# Fitting a nanobody to a charged helical surface

How do you grip a protein surface where glutamates and arginines crowd around a few hydrophobic side chains? The binder has to cover the greasy spots without stranding charges away from water. Here the target is a response regulator from Planctomycetota, and the binder is a nanobody. All structures and binding effects below are computed, not measured.

Target: MVAHRTDPYELLIADDDPGFRETVRSVFEPHARLVEASCGEEAIEIVRQGSIDLVLLDIHMPHLSGIETLRVVKAMRESLPCIVLSAGLTEQLQQEAHVAQAQAVLKKPVTLRQLIGSVCQALELAYGDHDVIRWLPG

Starting nanobody: QVQLQESGGGLVQAGGSLRLSCAASGSVSSSDFVGWYRQAPGKEREFVAAIIDGDDTFYADSVKGRFTISRDNAKNTVYLQMNSLKPEDTAVYYCAVFQYRRTFSAYWGQGTQVTVSS

In silico complex, binder last:
């Protein structure tokens, strides 16, 4: 039996758009601790500190792409669930993310329910936490 | 503060090799993200290779198997060995050190031109 978690999850959002990071922060603030990165290299520095439970990665970031960032993150911590976000989602991009071991790929714009639902599913699969479903609205 | 100086660029025929060097002045830790990036005319700057913790290396798909990043901590210098060069590798190559967790900054070199002729 998995013990009840007592500390908030730490979620990382890596996206170069501060408006989108603000949206993600407001969505998850009631449920989890949000850590923000504005580029892939910053996200990697944060993951190396070992406290992050899940990563949301935008594909389009300057110099180091979200797919490249995902590959580095998975090489450091293979079990860390990562969800990829893309405004321009193609079958090729979806396949690249899958091969790089993304837990899910979401097309922007995302609804509140899509975003929370994907995070909850990833946390449930990774950590066996069946209580996170309560984050979903209505 | 960190200053970076690239060298080793030049003109080379397709199939040839070049070795780029990035000499750092200032404090660079083995824990910093150190990498090579490139920018071709009319394109965005893109990732090429990185070395983390002195040992862990990562490469863009387009250069895997052809390029090797390495580091000499005693000389505070990072290298990019480029083999089997293609015209598509033509770009200005930049060295960068990312220290967001230590100094809240990233540092970039001025770049060195690599031109690969067919």
């Amino acid at each position: 039996m998995v013990a009840h978690r007592t500390d908030p999850y730490e979620l990382l959002i890596a996206d170069d758009d501060p408006g989108f990071r603000e949206t993600v922060r407001s969505v998850f603030e009631p449920h989890a601790r949000l850590v923000e990165a504005s580029c892939g290299e910053e996200a990697i520095e944060i993951v190396r500190q070992g406290s992050i439970d899940l990563v949301l990665l935008d594909i389009h970031m300057p110099h180091l792409s979200g797919i490249e960032t995902l590959r580095v993150v998975k090489a450091m911590r293979e079990s860390l669930p990562c969800i990829v976000l893309s405004a321009g989602l193609t079958e090729q991009l979806q396949q690249e993310a899958h091969v790089a071991q993304a837990q899910a790929v979401l097309k922007k714009p995302v609804t509140l329910r899509q975003l929370i639902g994907s995070v909850c599913q990833a946390l449930e699969l990774a950590y066996g936490d069946h209580d996170v479903i309560r984050w979903l609205p209505g | 503060q960190v200053q970076l100086q690239e060298s080793g660029g030049g003109l080379v025929q397709a199939g040839g090799s070049l070795r780029l060097s990035c000499a750092a002045s200032g404090s660079v830790s083995s824990s910093d993200f150190v990498g090579w990036y490139r920018q071709a005319p009319g394109k965005e700057r893109e990732f090429v290779a990185a070395i983390i913790d002195g040992d862990d290396t990562f490469y863009a798909d387009s250069v895997k198997g052809r390029f090797t990043i390495s580091r000499d901590n005693a000389k505070n210098t990072v290298y990019l060995q480029m083999n089997s060069l293609k015209p598509e590798d033509t770009a200005v190559y930049y060295c960068a050190v990312f220290q967001y967790r230590r100094t809240f900054s990233a540092y970039w070199g001025q770049g060195t031109q690599v031109t690969v002729s067919s």

Numbering is sequential along each chain, not an antibody scheme. Every mutation is in the nanobody, and each mutant is compared with the parent, the best design so far.

## Phenylalanine 33 to tryptophan

Phe33, in CDR1, rests against the target's Glu41 and Ile44. Following the mutation, the predicted complex is more stable. Trp33 keeps both contacts and reaches Leu64 and Val72, so the larger ring probably covers more hydrophobic surface. This mutant becomes the parent.

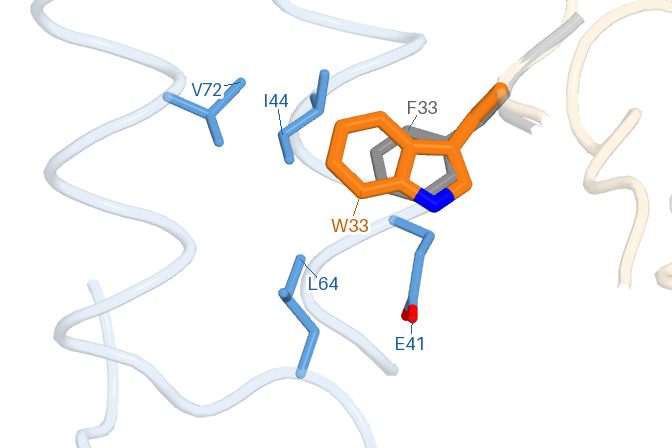
Phenylalanine 33 to tryptophan beside Glu41, Ile44, Leu64 and Val72, with the old side chain gray, the new one orange and target residues blue. In every panel, a dashed line is a polar contact in that particular model; some don't hold up in repeat predictions, and the text doesn't count them.

## Isoleucine 52 to histidine

Ile52, in CDR2, lies against the target's Arg48. When histidine is introduced, the modelled complex is much weaker. No reliable binding arrangement emerges, so there are no contacts to explain why.

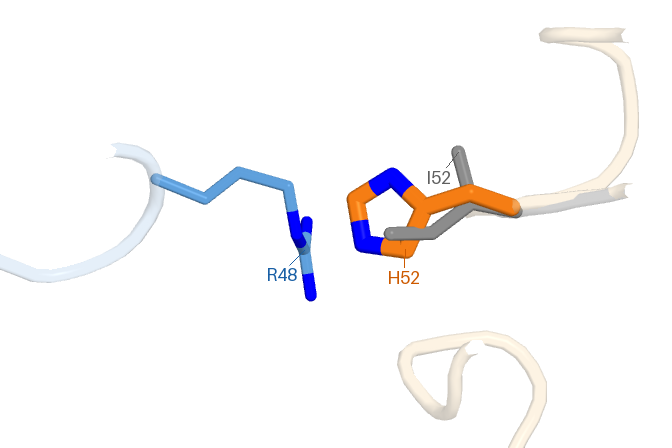
Isoleucine 52 to histidine, overlaid on the parent's pose near target Arg48.

## Isoleucine 52 to glutamine

Glutamine puts a flexible amide where Ile52 meets the target's Arg48. With it installed, the nanobody is expected to be a far inferior binder. Its placement is again uncertain; perhaps this parent relies on nonpolar contact with the arginine's carbon chain.

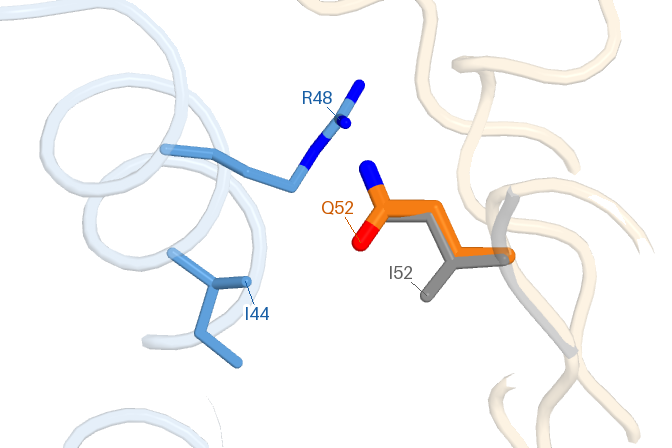
Isoleucine 52 to glutamine, overlaid on the parent's pose near target Ile44 and Arg48.

## Phenylalanine 98 to tyrosine

Phe98, in CDR3, contacts the target's Glu41 and His63. The predicted verdict on tyrosine is sharply reduced binding, with no dependable pose. The only addition is a hydroxyl, which may lack room or a hydrogen-bonding partner.

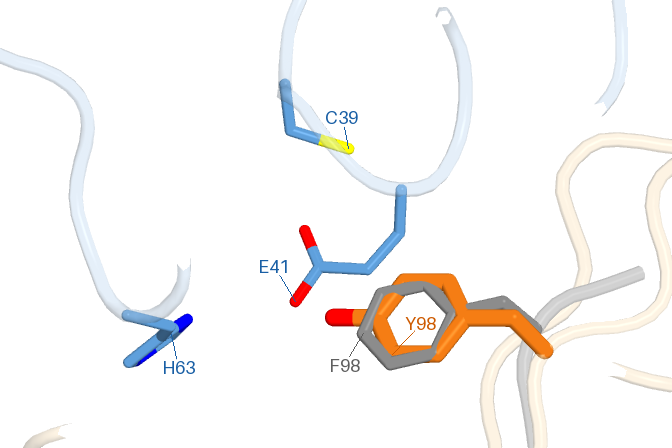
Phenylalanine 98 to tyrosine near target Cys39, Glu41 and His63.

## Serine 31 to aspartate

Ser31, in CDR1, hydrogen-bonds through its backbone to the target's Arg48. The computed effect of aspartate is about neutral. Asp31 keeps that bond and adds a salt bridge to Arg48, while the nanobody's Arg101 loses its hydrogen bond to target Gln49. These may cancel, and exposed salt bridges often gain little over hydration. The parent stays.

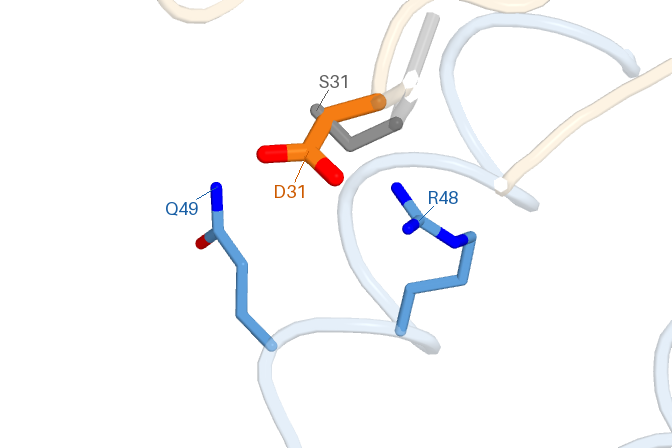
Serine 31 to aspartate with target Arg48 and Gln49.

## Phenylalanine 58 to leucine, arginine 101 to serine

Phe58, in CDR2, covers the target's Val72 and Ala75, while Arg101, in CDR3, packs and hydrogen-bonds with Glu45 and Gln49. Following both mutations, the predicted complex is less stable. Leu58 reaches only Val72, Ser101 just grazes Gln49, and the nanobody's Trp33 slips off Val72. Either smaller side chain could be responsible.

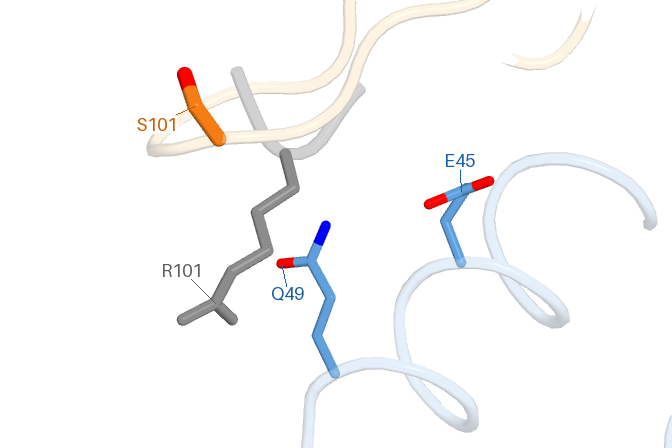
Arginine 101 to serine with target Glu45 and Gln49.

## Glutamine 99 to asparagine

Gln99, in CDR3, only brushes the target's Glu45. When it is shortened to asparagine, the modelled complex is much weaker and cannot be placed with confidence. So little contact does not explain that loss; a change in loop shape is one possibility.

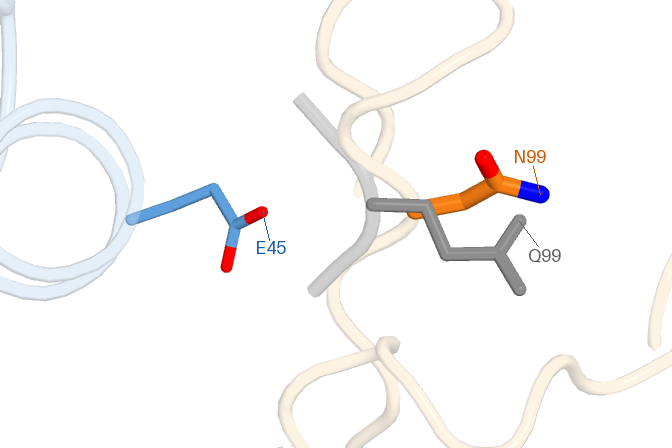
Glutamine 99 to asparagine near target Glu45.

## Phenylalanine 98 to lysine, tyrosine 100 to phenylalanine

Phe98 sits against the target's Glu41 and His63. Tyr100, also in CDR3, contacts Cys39 and Glu42 and hydrogen-bonds through its backbone to Glu45. With both mutations installed, the nanobody is predicted to be a far inferior binder, without a credible pose. Trading a packed ring for a charge looks costly, but the two effects cannot be separated.

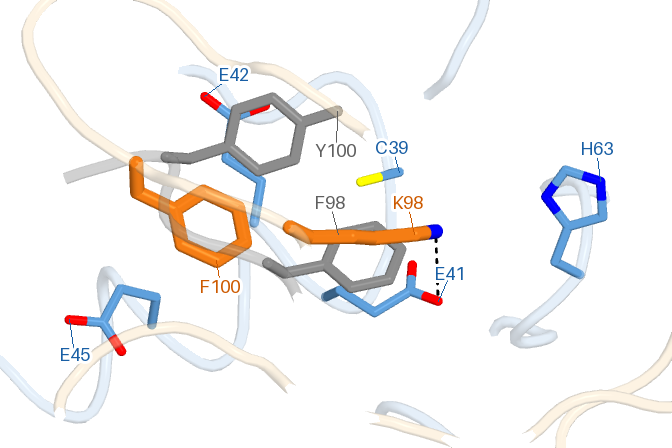
Phenylalanine 98 to lysine and tyrosine 100 to phenylalanine near target Cys39, Glu41, Glu42, Glu45 and His63.

## Isoleucine 52 to tyrosine

Tyrosine brings a large ring to the spot where Ile52 touches the target's Arg48. The computed verdict is essentially unchanged binding. Tyr52 contacts both Ile44 and Arg48, but the nanobody's Ser31 and Arg101 lose hydrogen bonds to Arg48 and Gln49, respectively, plausibly offsetting the gain. Ile52 stays.

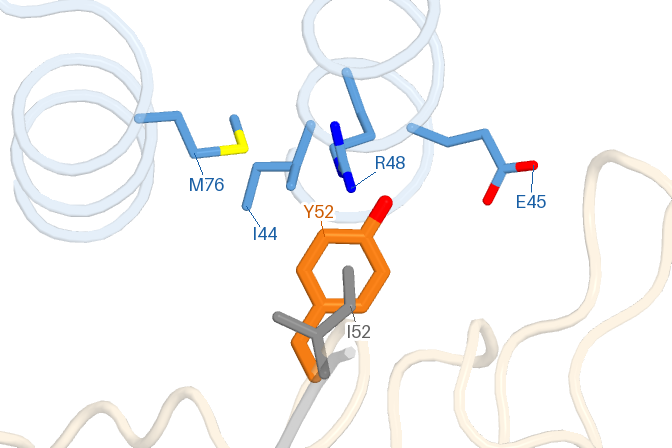
Isoleucine 52 to tyrosine among target Ile44, Glu45, Arg48 and Met76.

## Tyrosine 100 to arginine

Tyr100 lies on the target's Cys39 and Glu42, with a backbone hydrogen bond to Glu45. The predicted effect of arginine is favorable. Arg100 runs along Glu45 and Ile46 and hydrogen-bonds to Gln49. The nanobody's Phe104 takes over Cys39 and Glu42, while Arg101 gives up its Glu45 contacts and its bond to Gln49. The gain probably comes from this repacking of CDR3, perhaps helped by positive charge near the glutamates. This mutant becomes the parent.

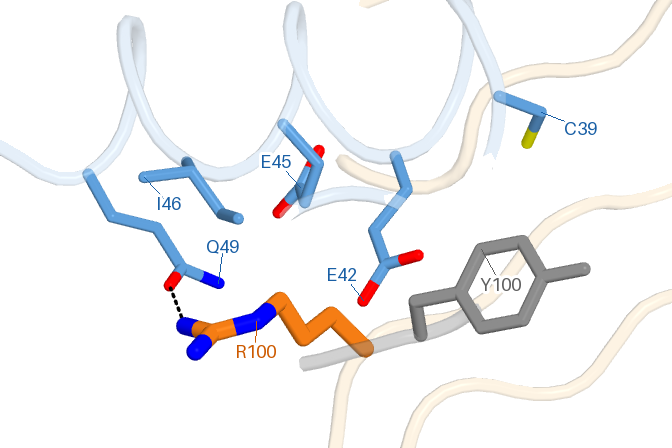
Tyrosine 100 to arginine with target Cys39, Glu42, Glu45, Ile46 and Gln49.

## Phenylalanine 98 to leucine, arginine 100 to lysine

Phe98 touches the target's Glu41 and His63, and Arg100 engages Glu45, Ile46 and Gln49. Following both mutations, the modelled complex is far less stable. Leu98 loses His63, and Lys100 trades the Gln49 hydrogen bond for a salt bridge to Glu42. The nanobody's Trp33 also leaves Val72. The new ion pair apparently cannot cover these losses, though neither mutation is isolated here.

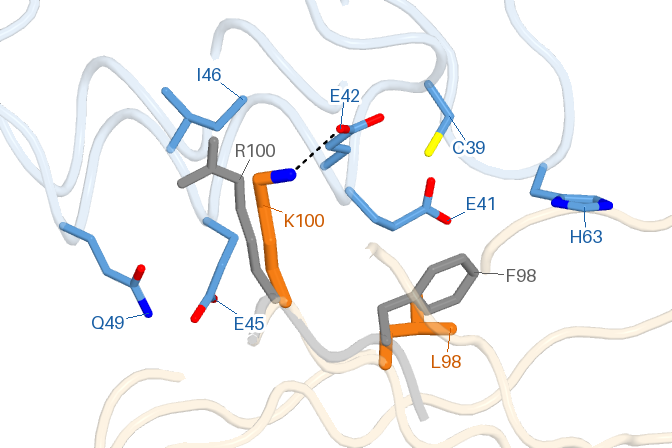
Phenylalanine 98 to leucine and arginine 100 to lysine near target Glu41, Glu42, Glu45, Ile46, Gln49 and His63.

## Aspartate 55 to valine, arginine 100 to tyrosine

Asp55, in CDR2, makes no lasting target contact, whereas Arg100 meets Glu45, Ile46 and Gln49. When both mutations are introduced, the predicted complex is weaker. Val55 also stays clear of the target, Tyr100 resumes its old contacts, and the nanobody's Phe104 leaves Cys39 and Glu42. Undoing the earlier gain at position 100 is the likely cause.

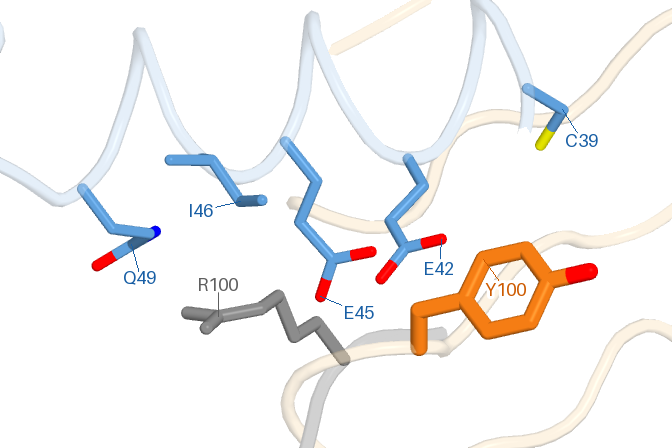
Arginine 100 to tyrosine with target Cys39, Glu42, Glu45, Ile46 and Gln49.

## Phenylalanine 98 to aspartate

Aspartate replaces the ring lying on the target's Glu41 and His63. With it installed, the nanobody is expected to be a far inferior binder. No trustworthy pose appears. Lost packing and repulsion from Glu41 are both plausible reasons.

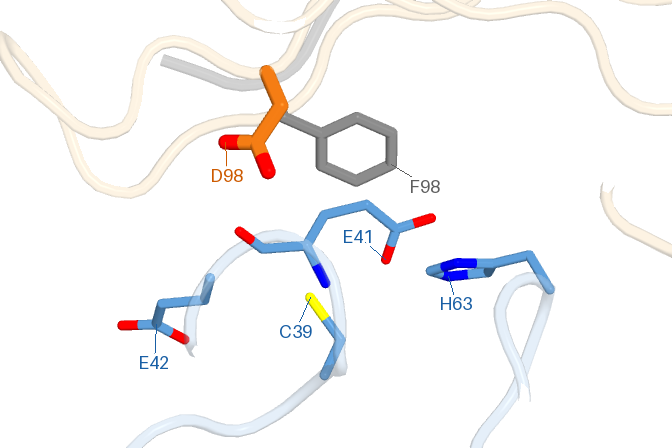
Phenylalanine 98 to aspartate, overlaid on the parent's pose near target Cys39, Glu41, Glu42 and His63.

## Phenylalanine 58 to methionine

In this parent, Phe58 leans on the target's Val72. The predicted verdict on methionine is greatly reduced binding. Met58 still touches Val72, but the nanobody's Trp33 no longer does, and Arg100 loses its bond to target Gln49. Leu58 also came with that Trp33 loss, suggesting that the rigid ring supports neighboring contacts.

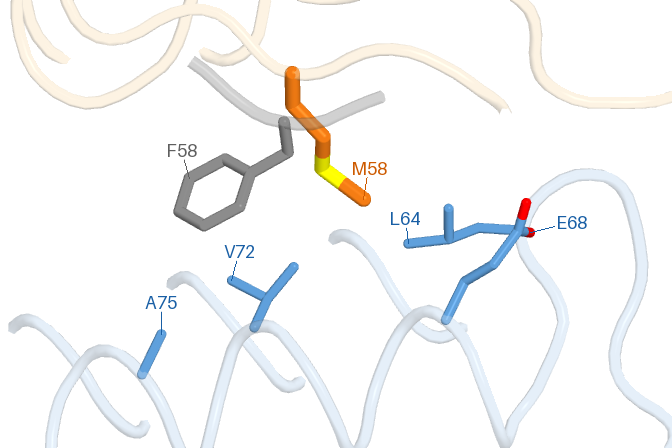
Phenylalanine 58 to methionine near target Leu64, Glu68, Val72 and Ala75.

## Phenylalanine 58 to glutamate

Glutamate places a charge where Phe58 meets the target's Val72. The computed effect is strongly detrimental, and the binding arrangement becomes uncertain. A carboxylate probably suits neither this hydrophobic patch nor the target's nearby Glu68.

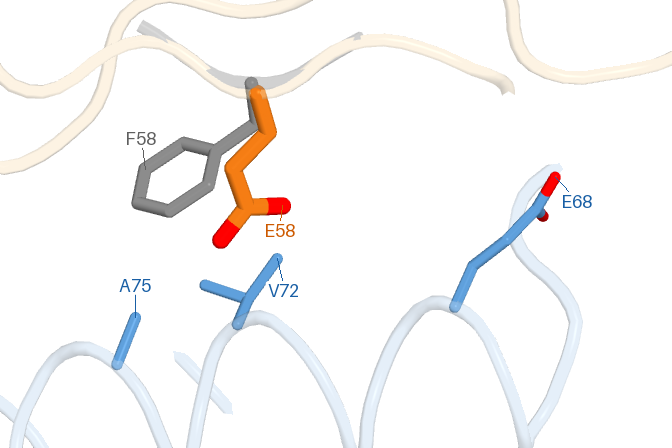
Phenylalanine 58 to glutamate, overlaid on the parent's pose near target Glu68, Val72 and Ala75.

## Serine 31 to alanine, isoleucine 52 to histidine

Both old residues meet the target's Arg48, Ser31 by a backbone hydrogen bond and Ile52 by packing. Following both mutations, the predicted complex is more stable. Ala31 only skims Glu45 and Arg48, while His52 contacts Ile44 and Arg48 and hydrogen-bonds to Glu45. The nanobody's Asp53 swaps its Arg48 salt bridge for packing, and Arg100 gains further contact with target Gln49.

Histidine's mix of flat surface and polar nitrogens seems to suit this spot. Yet it fared badly in the earlier parent, so any benefit may depend on Ala31, Arg100 or both. This mutant becomes the parent.

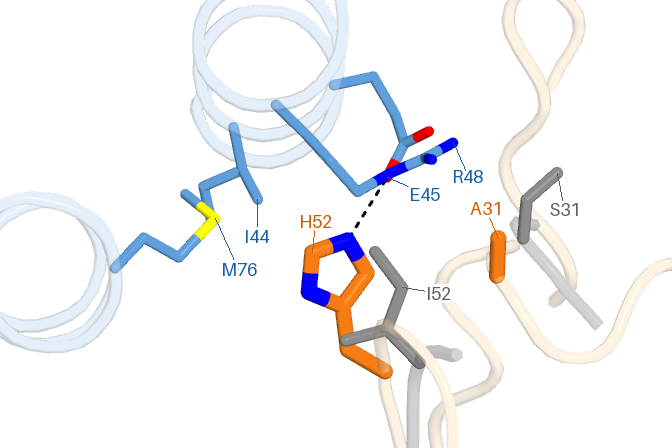
Serine 31 to alanine and isoleucine 52 to histidine with target Ile44, Glu45, Arg48 and Met76.

## Phenylalanine 98 to leucine

Phe98 still spans the target's Glu41 and His63. When leucine is introduced alone, the modelled complex is much weaker. Leu98 again misses His63, and the nanobody's Arg100 loses some contact with target Gln49. Hydrophobicity without the ring's reach appears insufficient.

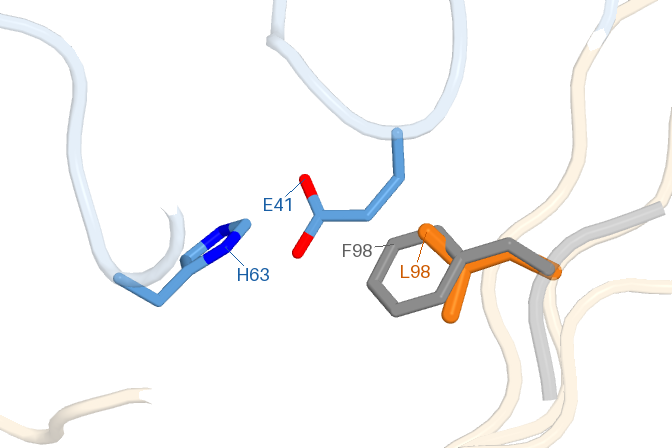
Phenylalanine 98 to leucine with target Glu41 and His63.

## What this target wants

The best design carries Ala31, Trp33, His52 and Arg100, and is predicted to bind far better than the starting nanobody, in a confidently modelled pose.

Final nanobody: QVQLQESGGGLVQAGGSLRLSCAASGSVSSADWVGWYRQAPGKEREFVAAIHDGDDTFYADSVKGRFTISRDNAKNTVYLQMNSLKPEDTAVYYCAVFQRRRTFSAYWGQGTQVTVSS

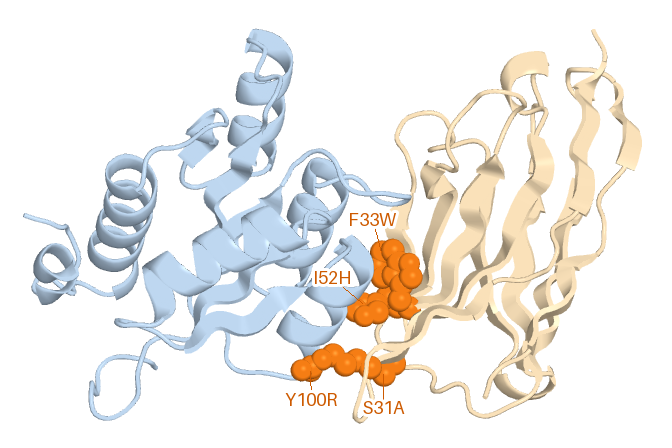
The whole final complex, with the target pale blue, the nanobody pale orange and the mutated side chains as orange spheres.

The predictions favor an aromatic core: Trp33 across the target's Glu41, Ile44, Leu64 and Val72, Phe58 on Val72 and Ala75, and Phe98 on Glu41 and His63. The nanobody's framework contributes too, although it was never varied. Tyr37, Phe47 and Trp108 gather around target His63, and Asp61 forms a salt bridge with Arg71.

Along the target's polar stretch from Glu45 to Gln49, they favor side chains that both pack and hydrogen-bond. That means Arg100, with Phe104 covering target Cys39 and Glu42, and His52 in the company of Ala31 and Arg100.

They argue against smaller, flexible or charged replacements at nanobody positions 58 and 98, a hydroxyl on Phe98, glutamine at 52 and asparagine at 99. An extra salt bridge is no guarantee of a predicted gain, and a mutation should be judged in the parent that will carry it.